# Fitting an antibody to an acidic face of a heavy-metal-associated domain

A surface crowded with carboxylates poses a chemical problem for any binder. Aspartate and glutamate are well solvated, and covering them costs energy unless the binder replaces the lost water with suitable partners. The target here, a heavy-metal-associated domain-containing protein from Gammaproteobacteria, presents such groups on its helices, next to nonpolar side chains and a short loop.

Target sequence: MLTLKITDMTCNHCFGLINRAIKELDADAVVTADLTSRSINVQSSQSQDEILDALEEIGYPAKPESTCCSVDRSSKSQNTAN

Starting antibody Fv: VH: QVQLQESGPGLVKPSETLSLTCTVSGGSKREQSRRKGWIRQPPGKGLEWIGSIYGSRSTSYNPSLKSRVTISVDTSKNQFSLKMNSMTAADTAVYYCARGMKQTPPPPGQLYGKLFGYWGQGTLVTVSS VL: QSALTQPPSVSGAPGQRVAISCTGSSANIGAGYDVHWYQQLPRTAPKLLIYGNSNRPSGVPDRFSGSQSGTSASLVITGLQPEDEADYFCQSDDDILKMVVFGTGTKVTVL

The two are predicted to dock like this:
């Protein structure tokens, strides 16, 4: 589970484009959004860097969110393994 | 500057497999993340999309060709490839590789589609006995 | 399988305005997909001319402009120059055909 902040995601249209880009990269991805916080959660087999690059290419640059809660043991393990 | 160059045989016998490679030079370190595609043009005719690849594995193909087409990426060499089986005379064309570019988000009611910002010079493939 | 229709040719004298139509359907342009335009000079590869309906890449003169309405798009060349003599192709995605579609192509002749 990857959580990304996307400050330019201001509406459902923006999320629609973002979801399309991620699904084009990984058709099996699951993407949910919170427009109030302007963040998305992504379940994908693609790497964080590939997802960030995909979003930048369509004009929605994203940043990984601070990981205090969502660095739960799985996310944190993956980061430290690299 | 990003430059693309097709390489491969210019002559293929009927029923054989075409194999082309596109080498990308001058690309960024994010070149693997760029959308890549193959387009062909029969002499004196229009453009036909063959297929595209995004990342290392996300492929889409022209439905009329997909049973005999494979597009793949070799990120270690900044290359991507086209294989097309069972070639016939109708497949004689100039084959172009192409690569995407950063897009501007479309306004409400519009969708982005595939965009080919950079093209190779093209290579003529003739299918003949 | 071309789902986008263009006139086969248009012509104009230097300095004149020409327009190239690209007629699609509800499956492509009418579904909201961006239209891109490519210029193909004789014996060369296509080159991106307009993307996202109306955006010009760096290096494309402002006498080229694009627009989209309904199921159709248009490329306009004002101040026509001899070097604009080329073939022009529109492009869109198509949801029914599940593919990228190119227009039939238009040859622009400068008189």
């Amino acid at each position: 589970m990857l959580t990304l902040k996307i400050t330019d995601m201001t509406c459902n249209h923006c999320f629609g484009l973002i979801n399309r880009a991620i699904k084009e990269l990984d058709a099996d991805a699951v993407v949910t959004a919170d427009l109030t916080s302007r963040s998305i959660n992504v379940q994908s087999s693609q790497s964080q860097d590939e997802i960030l690059d995909a979003l930048e290419e369509i004009g929605y640059p994203a940043k990984p969110e601070s990981t205090c809660c969502s660095v739960d043991r799985s996310s944190k393990s993956q980061n430290t393994a690299n | 500057q990003v430059q693309l160059q097709e390489s491969g045989p210019g002559l293929v016998k009927p029923s054989e497999t075409l194999s082309l490679t596109c080498t990308v030079s001058g690309g960024s370190k994010r070149e693997q993340s760029r959308r890549k595609g193959w387009i062909r043009q029969p002499p004196g005719k229009g453009l036909e999309w063959i297929g595209s690849i995004y990342g290392s594995r996300s492929t889409s193909y022209n439905p009329s060709l997909k049973s005999r087409v494979t597009i793949s990426v070799d990120t270690s060499k900044n290359q991507f490839s086209l294989k097309m089986n069972s070639m016939t005379a109708a497949d004689t064309a100039v084959y172009y590789c192409a690569r995407g570019m950063k897009q501007t988000p479309p306004p409400p009611g519009q969708l982005y589609g595939k965009l080919f910002g950079y093209w190779g010079q093209g290579t003529l493939v003739t299918v003949s006995s | 399988q071309s789902a986008l229709t263009q006139p086969p040719s248009v012509s104009g004298a230097p300095g004149q305005r020409v327009a190239i139509s690209c007629t699609g359907s509800s499956a492509n342009i009418g579904a909201g997909y961006d239209v891109h335009w490519y210029q193909q000079l004789p014996r060369t590869a296509p080159k991106l001319l307009i993307y996202g309906n109306s955006n010009r890449p760096s290096g494309v003169p402002d006498r080229f402009s694009g627009s989209q309405s309904g199921t159709s798009a248009s490329l306009v060349i004002t101040g026509l120059q001899p070097e604009d003599e080329a073939d022009y192709f529109c492009q869109s995605d198509d949801d029914i055909l599940k593919m990228v579609v190119f227009g039939t192509g238009t040859k622009v002749t400068v008189l």

Binder residues carry the prefix HC (heavy chain) or LC (light chain), and unprefixed residues belong to the target. Numbering runs sequentially along each chain and follows no antibody scheme. Every structure here is a computed model, and every binding outcome is a prediction drawn from those models, not a measurement.

In the starting complex, HC Arg30, HC Arg35 and HC Lys114 form salt bridges with the acidic group of Glu24, Asp53, Glu56 and Glu57. The proline-rich CDR-H3 reaches across to His13 and Leu17, and LC Tyr33 meets Arg20. A script chooses the mutations, and each mutant is built from and compared with the best design so far, the incumbent.

## The periphery and the Leu25 patch

The first mutant combines HC S60N with LC K98R, and the predicted effect is positive. Neither position, in CDR-H2 and CDR-L3 respectively, holds a steady contact with the target before or after. HC Tyr112 shifts, giving up Arg20 and Ala21 and hydrogen bonding to the Ile58 backbone, but the contacts offer no clear reason for the gain. Both mutations are carried forward.

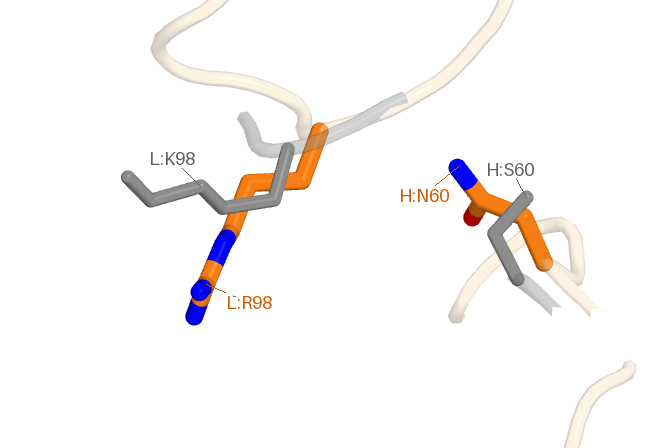
HC S60N and LC K98R, with no target residue near enough to draw; close-ups show old side chains in gray, new ones in orange and target residues in blue. Only one of the repeated predictions is pictured each time, with dashes for its possible hydrogen bonds; the discussion ignores those that don't recur across predictions.

Pairing HC Y54Q with HC K102M has a strongly negative predicted effect. In CDR-H2, the ring of HC Tyr54 lies against Glu24, Leu25 and Ala54. Glutamine keeps only Leu25 of these and adds a hydrogen bond to Glu57. In CDR-H3, methionine rests on Glu56, whereas the lysine rested on Glu57. The mutant gives up both aromatic surface and a positive charge, though either loss is only a candidate explanation. The incumbent stays.

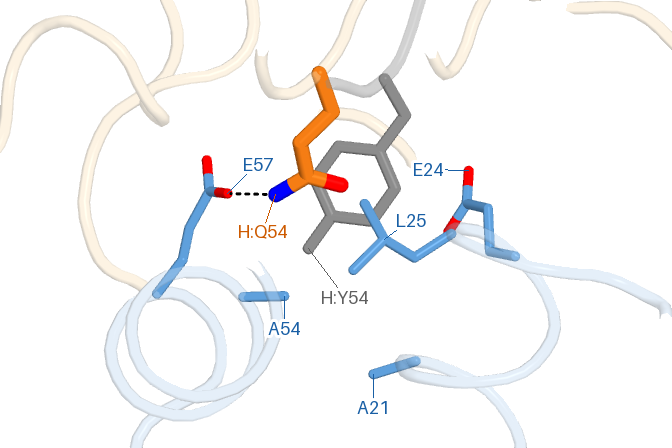
HC Y54Q among target residues Ala21, Glu24, Leu25, Ala54 and Glu57.

When HC Y54Q comes with HC T104K, the predicted effect is negative. The glutamine makes the same exchange of packing for a hydrogen bond. The new CDR-H3 lysine, replacing a threonine with no steady contact, merely grazes Ile58 and finds no carboxylate. Added charge seems to offer little without a partner, and the pair is dropped.

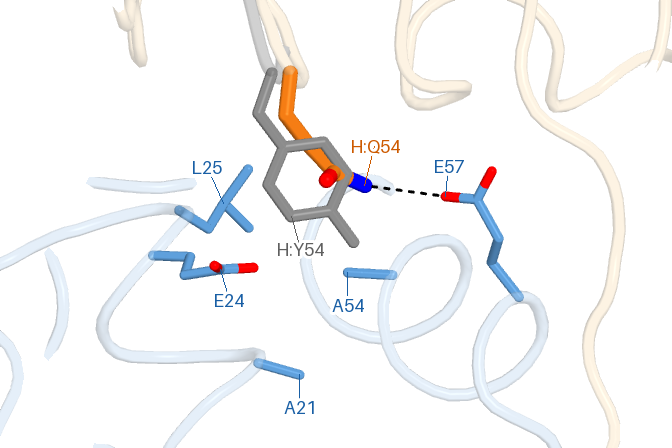
HC Y54Q, from the mutant with HC T104K, beside Glu24, Leu25, Ala54 and Glu57.

## CDR-H3 and its neighboring loops

For HC Q103R, HC G109L and HC L111F, all in CDR-H3, the predicted effect is strongly negative. HC Gln103 pairs its backbone with that of Glu57; arginine still hydrogen bonds to the Glu57 backbone and also leans on Glu57 and Ile58. Position 109 stays at the fringe of His13, while the phenylalanine settles on His13 and Leu17 instead of Arg20. HC Pro106 and HC Pro107 lose their backbone hydrogen bonds to His13. The added bulk may displace the loop tip, a cost that new polar contacts elsewhere do not appear to repay.

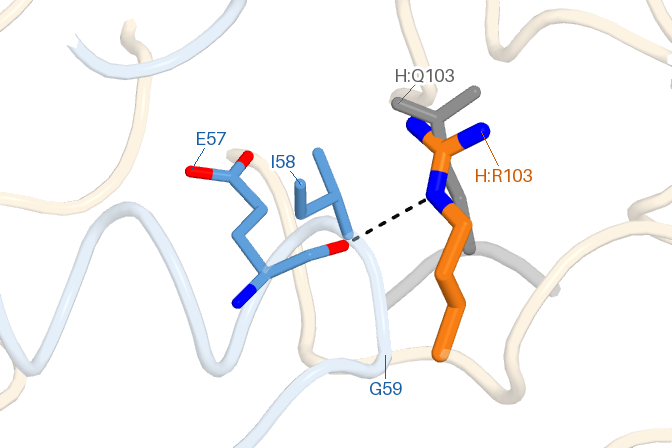
HC Q103R next to Glu57, Ile58 and Gly59.

The combination of HC R30N, HC G55Y and HC P108K also gives a strongly negative predicted effect. No reliable binding geometry emerges, so only the former contacts can guide interpretation. Asparagine cannot reproduce the salt bridge from HC Arg30 in CDR-H1 to Asp53, tyrosine adds bulk where glycine skirted Leu25, and lysine replaces a rigid proline lying on His13. Any of these could contribute.

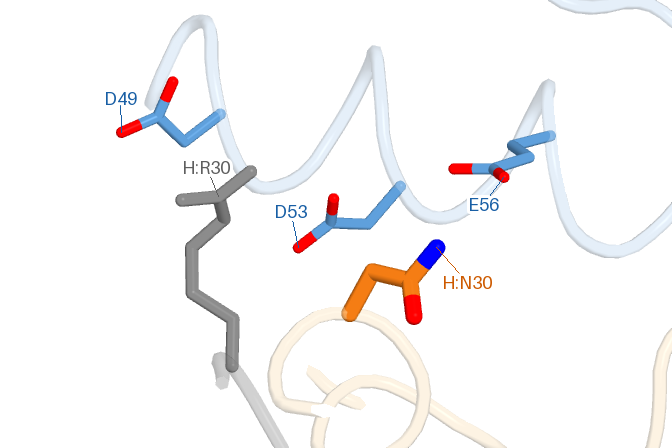
HC R30N near Asp49, Asp53 and Glu56, with the mutant overlaid on the earlier design's pose.

Next, HC Y54Q is joined by HC M101Q and HC G113S, and the predicted effect is positive. HC Gln54 again touches Leu25 and hydrogen bonds to Glu57. Within CDR-H3, position 101 remains at the edge of Glu57 and position 113 has no steady contact. Elsewhere, HC Arg34 gains a salt bridge to Glu56, while HC Lys102 eases off Glu57.

The same glutamine contacts have now accompanied opposite outcomes, so they cannot explain the gain alone. The accompanying mutations may adjust the shape of CDR-H3. All three enter the incumbent.

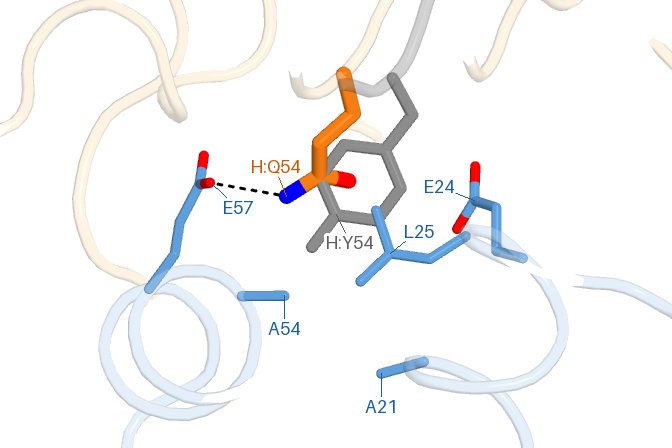
HC Y54Q, from the mutant with HC M101Q and HC G113S, facing Glu24, Leu25, Ala54 and Glu57.

A strongly negative predicted effect follows from HC R34H, HC Y112L and HC K114E, and the model cannot place this antibody with confidence. In the incumbent, HC Arg34 pairs with Glu56 and HC Lys114 with Glu24, while HC Tyr112 covers Leu17 and Ile58 and hydrogen bonds to the Ile58 backbone. Histidine is mostly uncharged at neutral pH, leucine lacks the ring and hydroxyl, and glutamate would confront Glu24 with its own charge. These liabilities cannot be separated here.

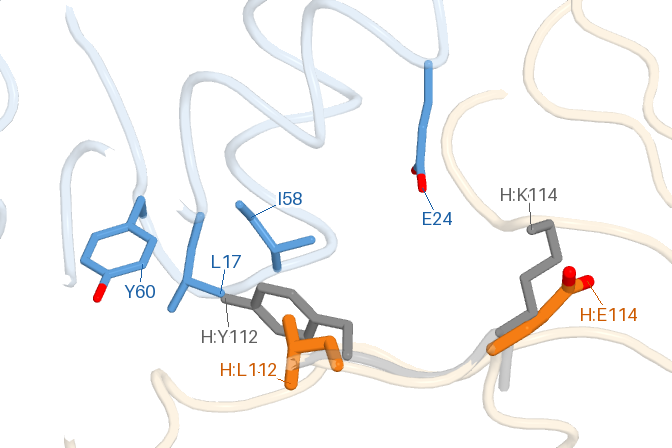
HC Y112L and HC K114E with Leu17, Glu24, Ile58 and Tyr60.

## The acidic helix and the His13 edge

With HC R34K, HC S58K and HC K102Y, the predicted effect is neutral. HC Lys34 preserves the salt bridge to Glu56 and also reaches Asp53, suggesting that either basic residue can serve here. In CDR-H2, HC Lys58 keeps the serine's contact with Leu25 but loses its hydrogen bond to the Glu24 backbone. HC Tyr102 rests on Glu57, which the lysine only brushed. The hydrogen bonds from HC Ser33 to Asp53 and from HC Gln54 to Glu57 disappear. Gains and losses may cancel, and the incumbent is retained.

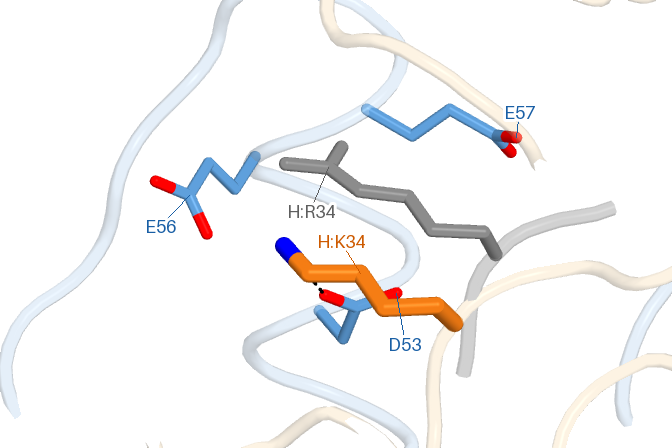
HC R34K alongside Asp53, Glu56 and Glu57.

The predicted effect of HC P108D with LC Y33K is strongly negative, and the complex has no dependable arrangement. Aspartate removes the proline ring that lay on His13. In CDR-L1, lysine replaces a tyrosine hydrogen bonded to Arg20 and would bring like charges together. A largely acidic target can still have spots where a cation is likely to be unwelcome.

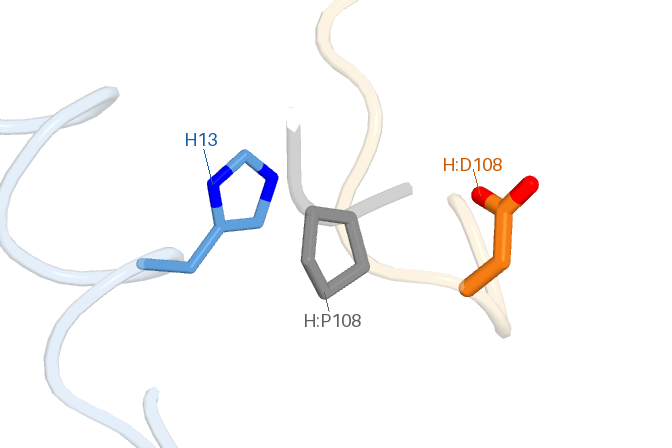
HC P108D near His13, with the mutant superimposed on the earlier design's pose.

For HC S33A together with HC K102M, the predicted effect is positive. In CDR-H1, alanine surrenders the serine's hydrogen bond to Asp53 but fits against Glu50 and Asp53. HC Arg34 gains a salt bridge to Asp53, and HC Arg35 gains one to Glu57. Where HC Lys102 made only glancing contacts, methionine lies along Glu56 and pairs its backbone with that of Asn82.

One plausible reading is that the nonpolar side chains fit against the carbon portions of the acids while the arginines satisfy their charges. Yet HC K102M was also part of an earlier mutant that fared much worse, so any benefit seems to depend on context. Both mutations are carried forward.

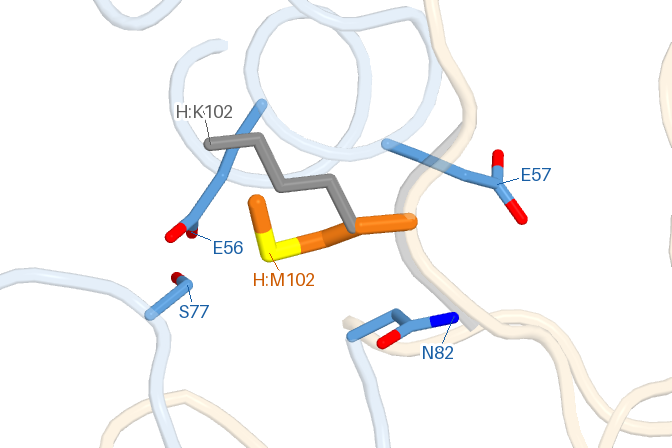
HC K102M with Glu56, Glu57, Ser77 and Asn82, the previous binder overlaid on the new pose.

The mutant carrying HC R35A, HC Q54F and HC P107G shows a negative predicted effect. Alanine cannot replace the salt bridges from HC Arg35 to Glu24 and Glu57. Phenylalanine covers Glu24 and Leu25 but forfeits the hydrogen bond to Glu57, so that acid loses partners on both loops. Glycine keeps the backbone hydrogen bond to His13, although it may loosen the loop. HC Arg30 also loses its bridge to Glu56. Poorly compensated carboxylates are a reasonable explanation.

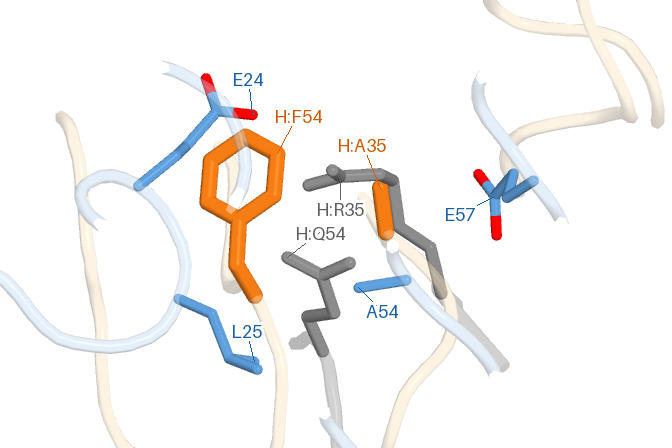
HC Q54F and HC R35A around Glu24, Leu25, Ala54 and Glu57.

Combining HC R30I and HC P108Q gives a negative predicted effect. HC Arg30 lies along Asp49 and Leu52 and pairs with Glu56, whereas the shorter, uncharged isoleucine only skims Asp53. HC Gln108 keeps contact with His13 and adds a backbone hydrogen bond to it. The bridge from HC Arg35 to Glu57 is lost as well, which points toward weakened charge pairing as the cost.

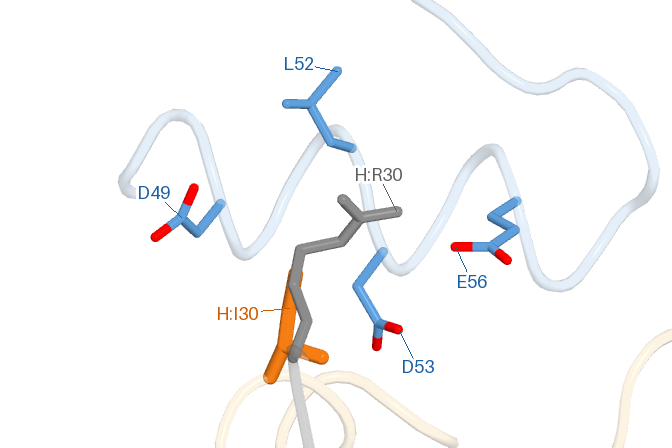
HC R30I beside Asp49, Leu52, Asp53 and Glu56.

## Glu57 and the surrounding rim

HC R35Y with HC Q54N produces a strongly negative predicted effect, without a credible docked structure. Tyrosine removes the charge that served Glu24 and Glu57. Asparagine keeps the amide but is one carbon shorter than glutamine, and may fall short of Glu57 and Leu25. As in the earlier mutant altered at both positions, their contributions remain entangled.

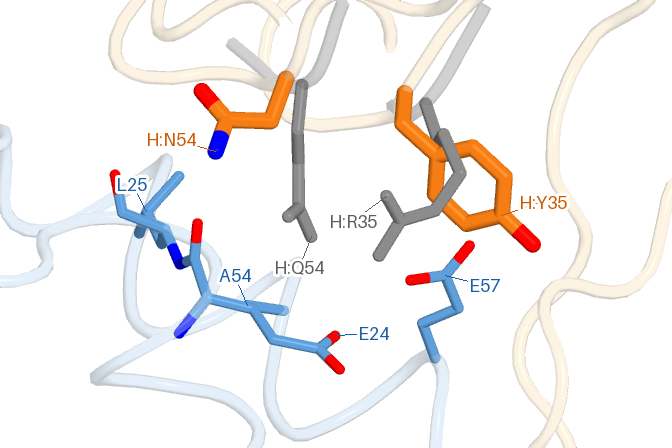
HC Q54N and HC R35Y near Glu24, Leu25, Ala54 and Glu57, with the mutant placed on the earlier design's pose.

For HC Y118R and LC Y33F, the predicted effect is essentially nil. HC Tyr118, at the base of CDR-H3, touches Ala81 and hydrogen bonds to its backbone; arginine makes no lasting contact. LC Phe33 trades the hydrogen bond to Arg20 for packing against it. Neither hydroxyl appears essential, and the incumbent stands.

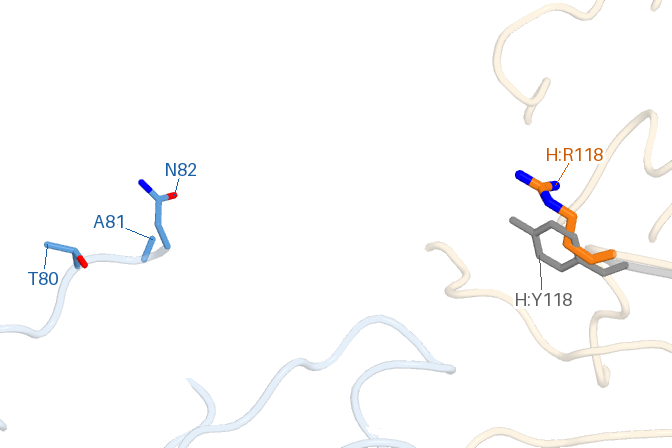
HC Y118R by Thr80, Ala81 and Asn82.

Introducing HC S56D, HC T104N and HC P105K has a strongly negative predicted effect and leaves the binding geometry unresolved. HC Ser56 in CDR-H2 hydrogen bonds to Glu50, which an aspartate would tend to repel. HC Thr104 has only a marginal contact with Ile58, but HC Pro105 sits on Gly59 and Tyr60, where a flexible, charged lysine seems a poor substitute.

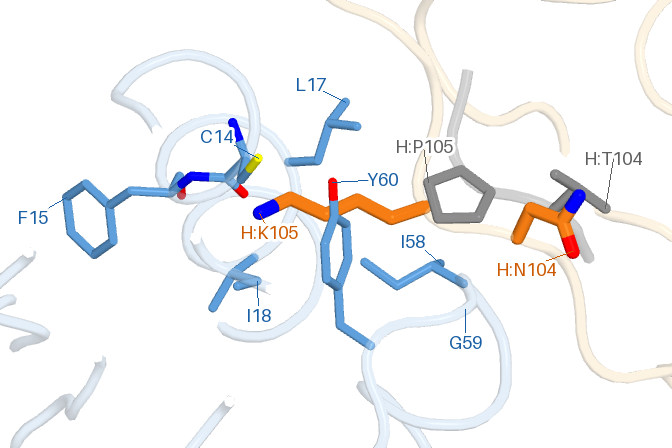
HC T104N and HC P105K near Leu17, Ile58, Gly59 and Tyr60, with the mutant overlaid on the earlier design's pose.

The predicted effect is again strongly negative for HC R30F, HC Q103I and LC Y33D, with no trustworthy complex to inspect. Phenylalanine cannot form the salt bridge to Glu56, and a β-branched isoleucine might disturb the backbone pairing of position 103 with Glu57. Aspartate could in principle pair with Arg20, but it is short and removes the aromatic ring. Its own effect is unknown.

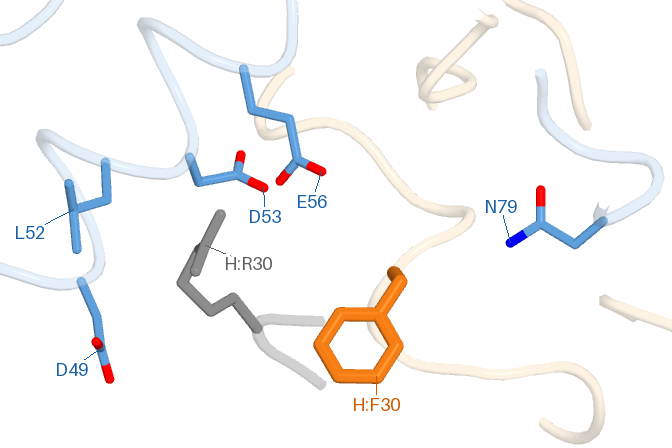
HC R30F near Asp49, Leu52, Asp53 and Glu56, with the mutant superimposed on the earlier design's pose.

When HC Q54G accompanies HC Y112P, the predicted effect is strongly negative and the placement of the antibody is uncertain. Glycine leaves no side chain to meet Leu25 or Glu57. HC Tyr112 spans Leu17, Arg20, Ala21 and Ile58 and hydrogen bonds to the Ala21 backbone. Proline cannot cover that area and may also bend the loop.

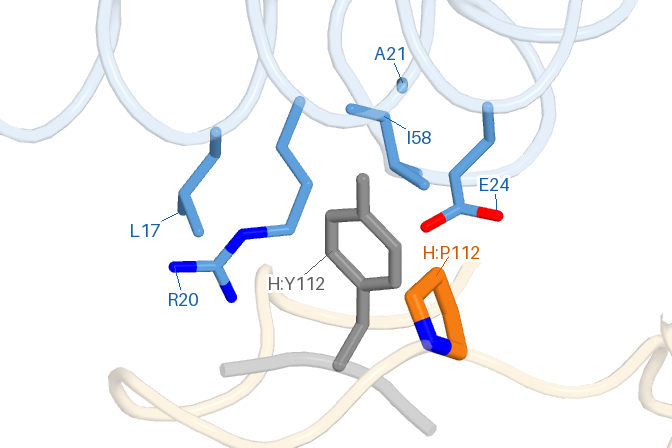
HC Y112P with Leu17, Arg20, Ala21, Glu24 and Ile58.

HC R30I paired with HC S56K yields a negative predicted effect. Isoleucine again loses the bridge to Glu56 and makes only slight contact with Asp49 and Asp53. Lysine, despite its complementary charge, hardly reaches Glu50 and loses the serine's hydrogen bonds to it. HC Arg35 once more gives up its salt bridge to Glu57. Placement seems to matter as much as charge, and the incumbent remains.

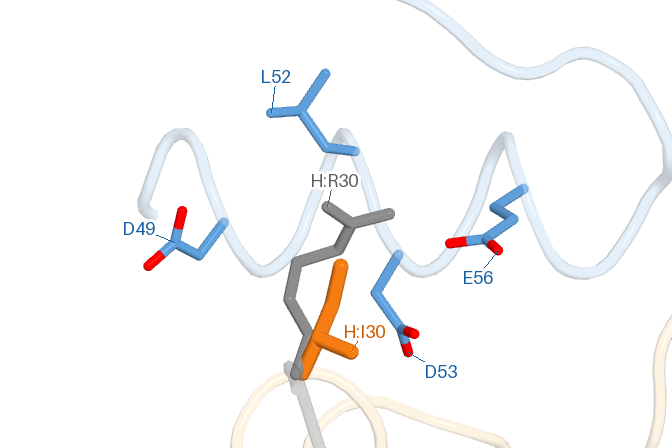
HC R30I, from the mutant with HC S56K, near Asp49, Leu52, Asp53 and Glu56.

## The assembled interface

The best design overall is the incumbent established by HC S33A and HC K102M. It also carries HC Y54Q, HC S60N, HC M101Q, HC G113S and LC K98R. Its predicted effect relative to the starting antibody is strongly positive, and its interface is modeled with confidence.

Final design: VH: QVQLQESGPGLVKPSETLSLTCTVSGGSKREQARRKGWIRQPPGKGLEWIGSIQGSRSTNYNPSLKSRVTISVDTSKNQFSLKMNSMTAADTAVYYCARGQMQTPPPPGQLYSKLFGYWGQGTLVTVSS VL: QSALTQPPSVSGAPGQRVAISCTGSSANIGAGYDVHWYQQLPRTAPKLLIYGNSNRPSGVPDRFSGSQSGTSASLVITGLQPEDEADYFCQSDDDILRMVVFGTGTKVTVL

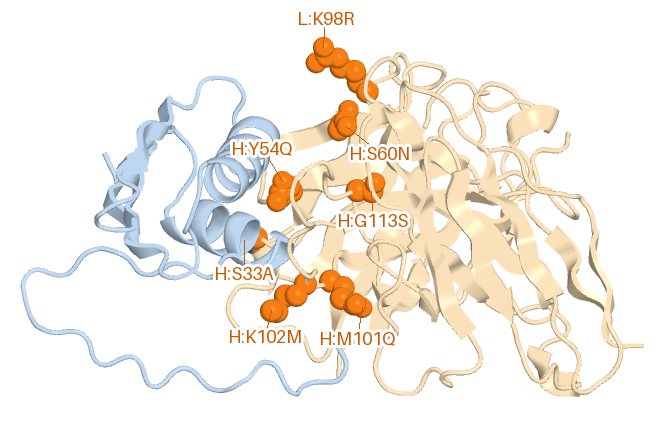
The whole final complex, with the target in pale blue, the binder in pale orange and side chains that differ from the start as orange spheres.

## What this target asks of a binder

Because every mutant changes several residues, these preferences are inferences from combinations. The predictions favor long basic side chains at HC positions 30, 34 and 35, placed to pair with Glu24, Asp53, Glu56 and Glu57. Arginine fills all three, and lysine appears tolerable at 34. Around them, the models favor small HC Ala33, serines at HC 56 and 58 for hydrogen bonds to Glu50 and the backbone near Leu25, and, in this background, HC Gln54 and HC Met102.

In CDR-H3, the predictions favor keeping the backbone pairing of HC Gln103 with Glu57, the prolines at HC 105 to 108 along Tyr60, Leu17 and His13, and HC Tyr112 over Leu17, Ala21 and Ile58. An aromatic ring at LC 33 suits Arg20, with or without a hydroxyl. The contact of HC Tyr118 with the target's tail appears dispensable.

The predictions argue against stripping charge from the CDR-H1 arginines, placing acids opposite Glu24 or Glu50, crowding or loosening the CDR-H3 tip, and adding lysines where they cannot reach a carboxylate.